Mutating a nanobody against a viral protein with a bacterial Ig-like domain

The target, a bacterial Ig-like domain-containing protein of viral origin: MSAIINHAVASGKVGRGQAIQVNGKFDGLAQPHLVTLSLDGKVVEQIYTDQQGYFKAELDSKGLSVGAHTVSYFLEENTEAGQEHTGDIKVRVTK

The starting nanobody: DVQLQASGGGSVQAGGSLRLSCVASQNILSKYLLGWYRQVPGSQRERVALISNLGIDYAGSVEGRFTISRDNAKNSIYLQMNNLKPEDSAVYYCRAINSRSYWGQGTQVTVSS

In silico complex, binder last:
Amino acid sequence: MSAIINHAVASGKVGRGQAIQVNGKFDGLAQPHLVTLSLDGKVVEQIYTDQQGYFKAELDSKGLSVGAHTVSYFLEENTEAGQEHTGDIKVRVTK
Amino acid sequence: DVQLQASGGGSVQAGGSLRLSCVASQNILSKYLLGWYRQVPGSQRERVALISNLGIDYAGSVEGRFTISRDNAKNSIYLQMNNLKPEDSAVYYCRAINSRSYWGQGTQVTVSS
Repeated sequence: MSAIINHAVASGKVGRGQAIQVNGKFDGLAQPHLVTLSLDGKVVEQIYTDQQGYFKAELDSKGLSVGAHTVSYFLEENTEAGQEHTGDIKVRVTK
Repeated sequence: DVQLQASGGGSVQAGGSLRLSCVASQNILSKYLLGWYRQVPGSQRERVALISNLGIDYAGSVEGRFTISRDNAKNSIYLQMNNLKPEDSAVYYCRAINSRSYWGQGTQVTVSS
């Protein structure tokens, strides 16, 4: 069965220059997988989950405008099915 | 809205080389994760190589033999395939990834023993 990210959270609001905290878990994964994180469509981080499917990242908010932004994640399973898992998390940058 | 066109496939004897090219319709190389995948009939597509501003990753079966590269001025990525083996025969696809995934048309690679 496909893995599902059930516990992803990101900072809801951050001041410019503060890190956007991203935490998540892909249930059903029994080994590390590569997670690609994007801000507003630009890839900014690639990290592996741990053995239990958890991942954690801090994304730089410097250079982001005040207002709404989108953190996206992408993971492809290392199985023969090769299923993709994606999602978007809204973040707001304040002055 | 991203379009990708792959080319450079063909037939070659085992031990030979081929170079695949993929041209994107937009200037996306600085923003996207890009890569090459391959598929043998009856199987799922498998990852061959990935490239982004953050680095390069290869499947173990091709490491040391294949090289992914990019040319931002030509909005293109390449796959240099050396020391080709019959098991490398497949349809090769290029792909661009951000929050969504975009696929190019396939190009056939056939390696004769």

The site lies mostly on target strands, including the stretch from K42 to Q46, aromatic F74 and acidic D88, with G41, E76 and N78 in adjoining loops. At the start, the nanobody's CDR1 and CDR2 loops lie along the K42 to Q46 stretch, CDR3 reaches target G41 and F74, and framework residues meet target E76 and N78. Numbering is sequential along each chain and follows no antibody scheme.

All structures and binding changes here are a model's predictions, not experimental observations. Every mutation is in the nanobody, and each mutant is compared with the parent sequence, meaning the best design so far.

Mutant 1. With K31L in CDR1 and S99R in CDR3, predicted binding is stronger. Nanobody L31 does what lysine did, resting against target K42 and making a backbone hydrogen bond with target V43. Serine at 99 only grazes the target, whereas arginine lies on target S72 and forms a salt bridge with target D88. Nearby, nanobody N98 gains a hydrogen bond to target S38, while the nanobody's L33 and Y37 lose a contact with target T36 and a hydrogen bond to target E76, respectively. The salt bridge is a plausible source of the gain, but the two mutations are not separated. Both enter the parent sequence.

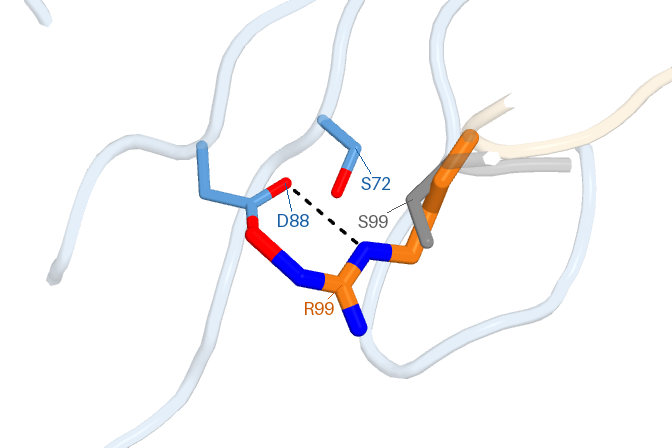
S99R beside target S72 and D88, with the old side chain gray, the new one orange and target residues blue. Throughout, dashed lines are the polar contacts of just the one model drawn; only those that persist from model to model count as bonds in the text.

Mutant 2. S30T in CDR1 with R99D in CDR3 ranks far worse. Threonine gives up serine's glancing contact with target K42. Aspartate replaces the salt bridge with a negative charge close to target D88, so repulsion is a likely contributor. Nanobody N98 also loses its bond to target S38, and renewed contact between nanobody Y37 and target E76 does not compensate.

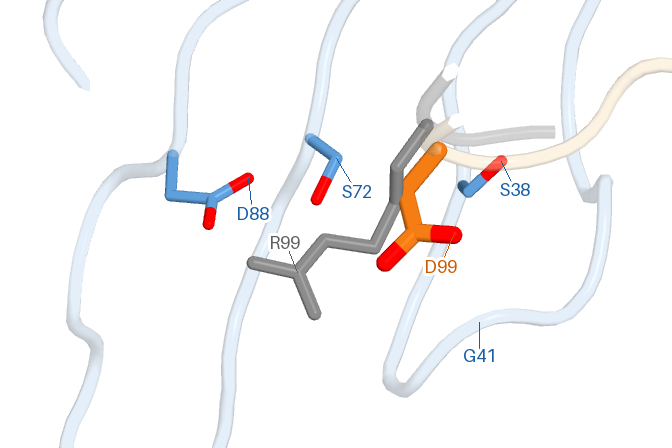
R99D with target S38, G41, S72 and D88.

Mutant 3. L33F in CDR1 is predicted to be severely damaging. The parent's leucine sits against target Q46, but with phenylalanine the model cannot place the nanobody reliably. A rigid aromatic ring may need more room than this spot offers.

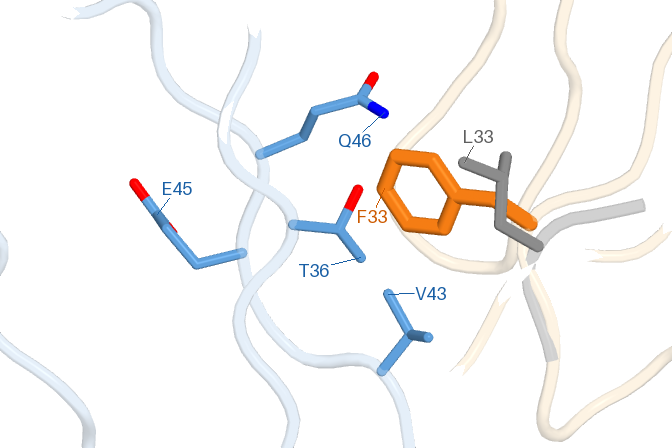
L33F among target T36, V43, E45 and Q46.

Mutant 4. Combining L31R in CDR1 with N98Q in CDR3 gives a mutant far inferior by the score. Arginine keeps leucine's contacts and adds a hydrogen bond to the backbone of target D40. Glutamine still holds target G41 but loses the bond to target S38, and nanobody L54 comes away from target Q46. The longer amide may fit poorly, or arginine may be unwelcome beside positively charged target K42; either mutation could be responsible.

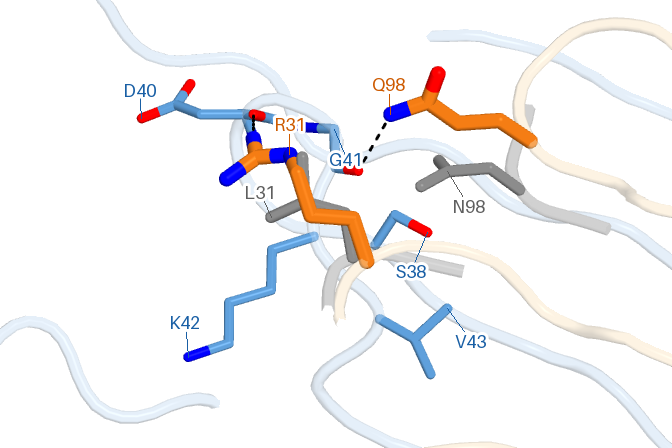
N98Q and L31R with target S38, D40, G41, K42 and V43.

Mutant 5. Predicted binding is much weaker with L33P in CDR1 and R100K in CDR3. In the parent sequence, L33 leans on target Q46 and R100 only brushes target F74; the mutant has no dependable docked position. Proline removes a backbone hydrogen-bond donor and restricts the chain, which could distort the end of CDR1, though this pair alone cannot establish that.

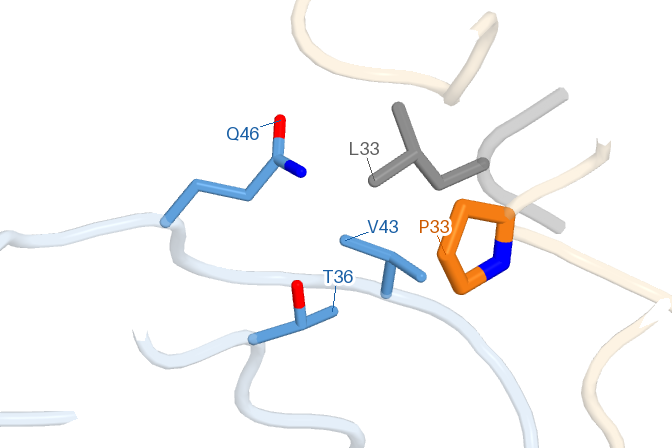
L33P near target T36, V43 and Q46.

Mutant 6. The CDR3 pair R99Y and R100F ranks much worse. Neither aromatic side chain can replace the salt bridge from nanobody R99 to target D88, and two neighboring rings may crowd the loop. The predicted complex is too uncertain to show any new contacts.

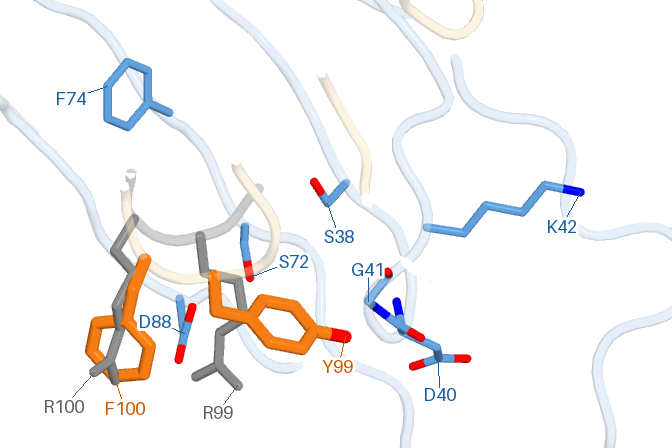
R99Y and R100F laid onto the parent's pose, with target residues including S72, F74 and D88.

Mutant 7. N98R with R99S, both in CDR3, is predicted to be highly damaging. Moving the arginine back one position removes both the asparagine that bonds to target S38 and G41 and the charge partner of target D88. No reliable arrangement emerges. The starting nanobody docks with serine at 99, which casts some suspicion on the bulky arginine at 98.

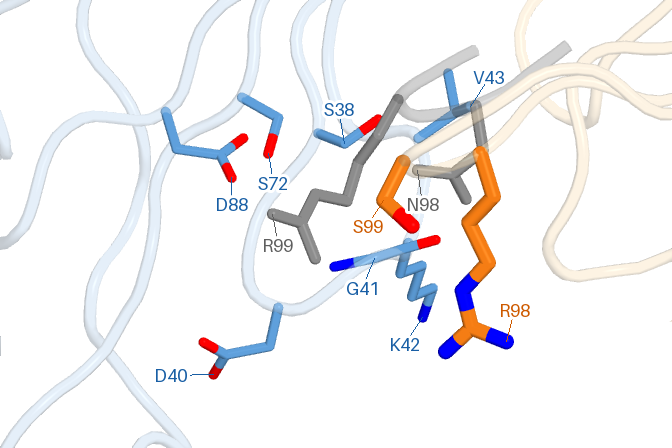
N98R and R99S with target residues including S38, G41, S72 and D88.

Mutant 8. S101R in CDR3 makes predicted binding far weaker. The parent's serine tucks against target F74 and hydrogen-bonds to target E84. Arginine could in principle pair with that glutamate, yet the model finds no convincing complex, suggesting that size matters more here than charge.

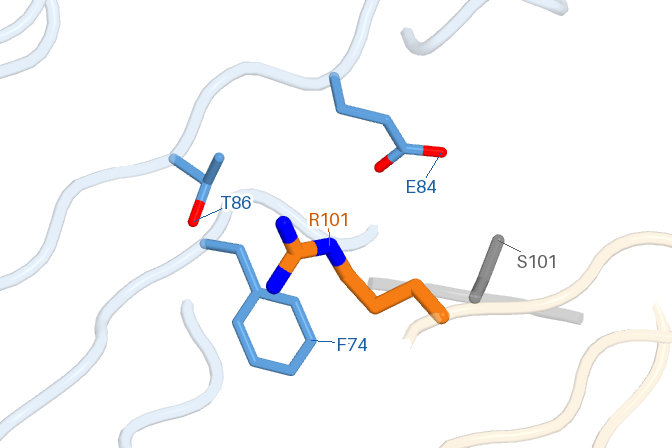
S101R beside target F74, E84 and T86.

Mutant 9. R100K alone, in CDR3, is predicted to be tolerated, ranking about level with the parent sequence, which is retained. Lysine keeps the positive charge and, like arginine, only skims target F74. This points to L33P as the main problem in mutant 5.

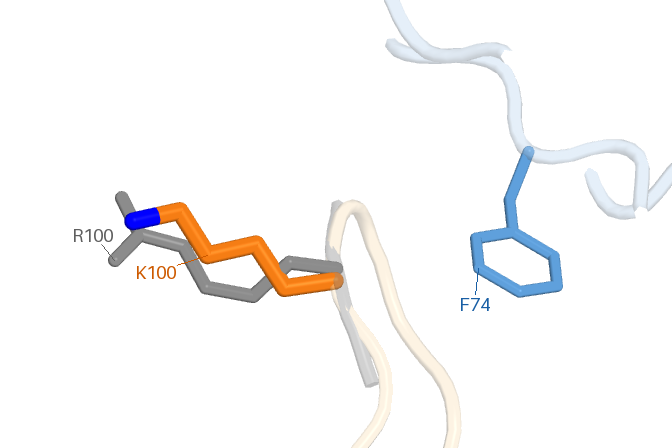
R100K next to target F74.

Mutant 10. N98T in CDR3 is inferior by the score. Threonine preserves the hydrogen bonds to target S38 and the backbone of target G41, but no longer fits snugly against that glycine. A small polar side chain can evidently supply the bonds, while asparagine's shape seems to suit the surface better.

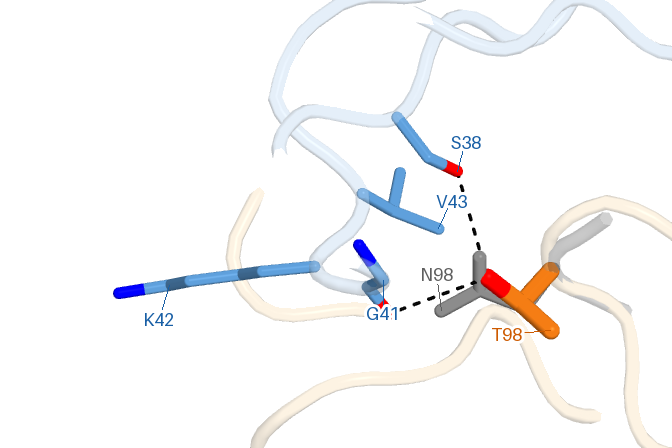
N98T with target S38, G41, K42 and V43.

Mutant 11. The CDR3 mutation I97L ranks far worse. Isoleucine rests on the ring of target F74, and with leucine the docking becomes uncertain. The two are equally large and similarly hydrophobic, so the difference may lie in isoleucine's branch next to the backbone, which affects both packing and loop shape.

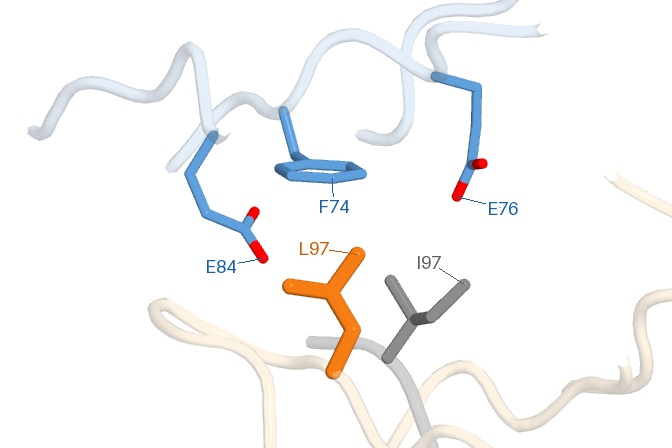
I97L near target F74, E76 and E84.

Mutant 12. With S101Q in CDR3, predicted binding is much weaker. Glutamine can donate a hydrogen bond, as serine does to target E84, but the mutant yields no trustworthy complex. As with arginine, a long side chain probably does not fit beside target F74.

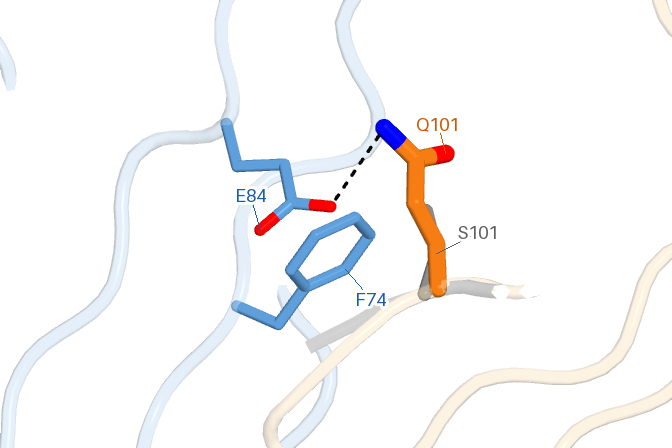
S101Q with target F74 and E84.

Mutant 13. N98G and R99F together, in CDR3, are far inferior by the score. Glycine has no side chain to bond with target S38 and hardly meets target G41. Phenylalanine leaves target S72 and D88 to lie on target G41 and T70, and the whole nanobody shifts. Its L33 trades target Q46 for T36 and F74, its Y37 bonds to target E76, and its S101 loses target F74 and E84. The new contacts apparently cannot replace the polar anchors of CDR3.

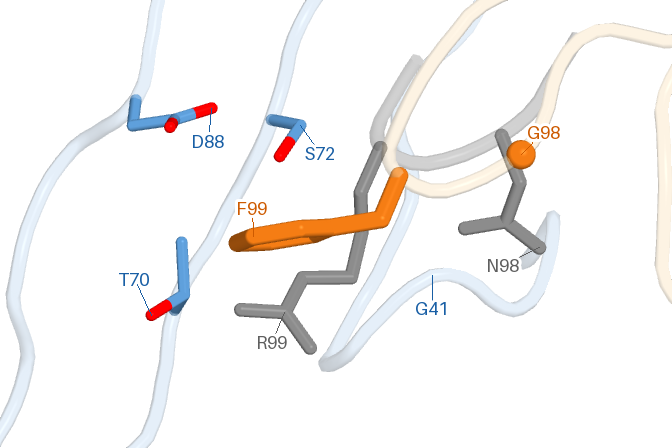
R99F and N98G, with the old binder laid onto the new pose, near target G41, T70, S72 and D88.

Mutant 14. S101V in CDR3 is predicted to be very damaging. Valine is only modestly larger than serine, but it is branched and lacks the hydroxyl that reaches target E84. The model cannot settle on a binding mode. Taken with arginine and glutamine, this suggests a tight space beside target F74.

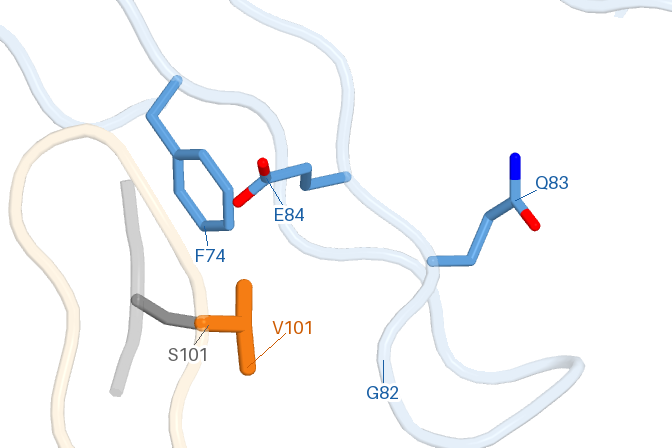
S101V among target F74, G82, Q83 and E84.

Mutant 15. I97D in CDR3 ranks much worse. It swaps the hydrophobic partner of target F74 for a carboxylate, which is costly to shield from water and would sit near acidic target residues. That explanation is an inference, since the mutant cannot be positioned with confidence.

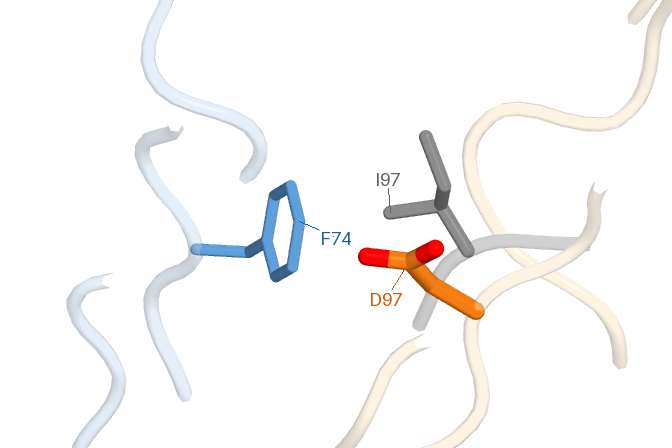
I97D laid onto the parent's pose, beside target F74.

Mutant 16. Predicted binding is far weaker for N98L in CDR3. Leucine is close to asparagine in size, but its side chain cannot hydrogen-bond to target S38 or G41, and no credible complex results. Polar threonine costs less, so the position appears to need hydrogen bonding as well as shape.

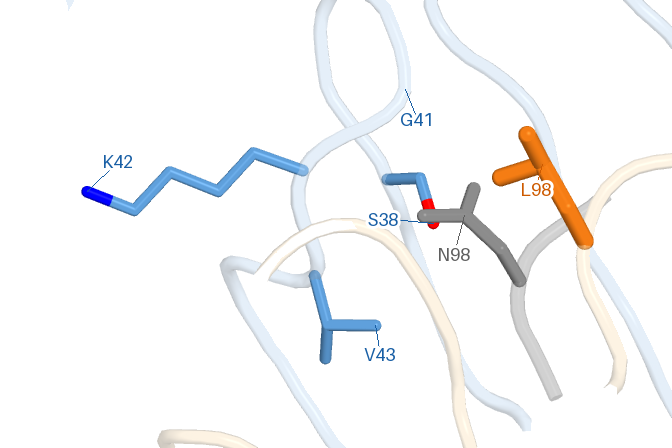
N98L with target S38, G41, K42 and V43.

Mutant 17. L33V in CDR1 is far superior by the score. Valine keeps leucine's contact with target Q46 and adds one with target V43. Nanobody I97 now reaches target T36, and nanobody N98 packs against target V43 in place of G41. The nanobody gives up a hydrogen bond from its S52 to target Q46 and a salt bridge from its R95 to target E84. The shorter side chain may let the surfaces nest more closely, without phenylalanine's bulk or proline's backbone constraint. L33V joins the parent sequence.

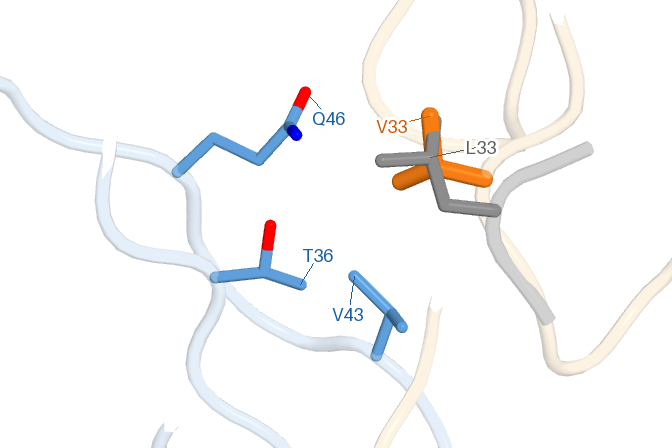
L33V with target T36, V43 and Q46.

The best design carries K31L, L33V and S99R, ranks far better than the start and has a confidently predicted interface: DVQLQASGGGSVQAGGSLRLSCVASQNILSLYVLGWYRQVPGSQRERVALISNLGIDYAGSVEGRFTISRDNAKNSIYLQMNNLKPEDSAVYYCRAINRRSYWGQGTQVTVSS

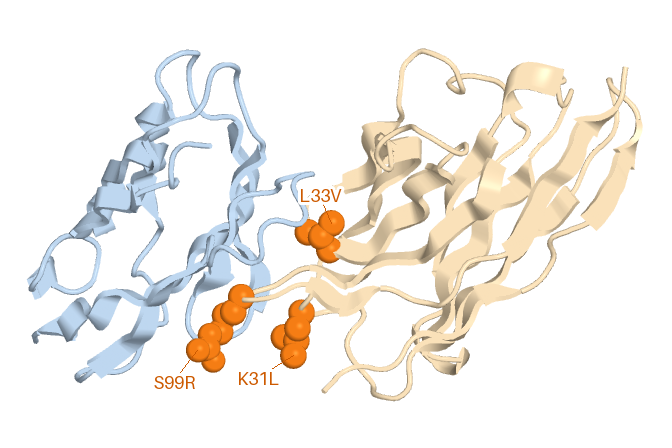
The final complex, with the target pale blue, the nanobody pale orange and side chains that differ from the start as orange spheres.

The predictions favor a close hydrophobic fit flanked by polar anchors. Nanobody position 33 does best with compact valine against target V43 and Q46, and position 97 with isoleucine against target T36 and F74. Position 98 prefers asparagine, bonding to target S38 and the backbone of G41. Position 99 favors arginine paired with target D88, although it is only ever changed alongside another residue. Position 101 does best as a small serine beside target F74.

Nanobody position 31 holds target V43 through its backbone with every side chain tried, and leucine's own benefit is unresolved. Position 100 accepts arginine or lysine. In the final model, nanobody Y37, R47 and R95 surround target E76, and nanobody L54 covers target V44 to Q46, but these positions are untested.

The predictions argue against a ring or proline at nanobody position 33, leucine or aspartate at 97, a long or nonpolar side chain at 98, an acid or aromatic at 99, and added bulk at 101.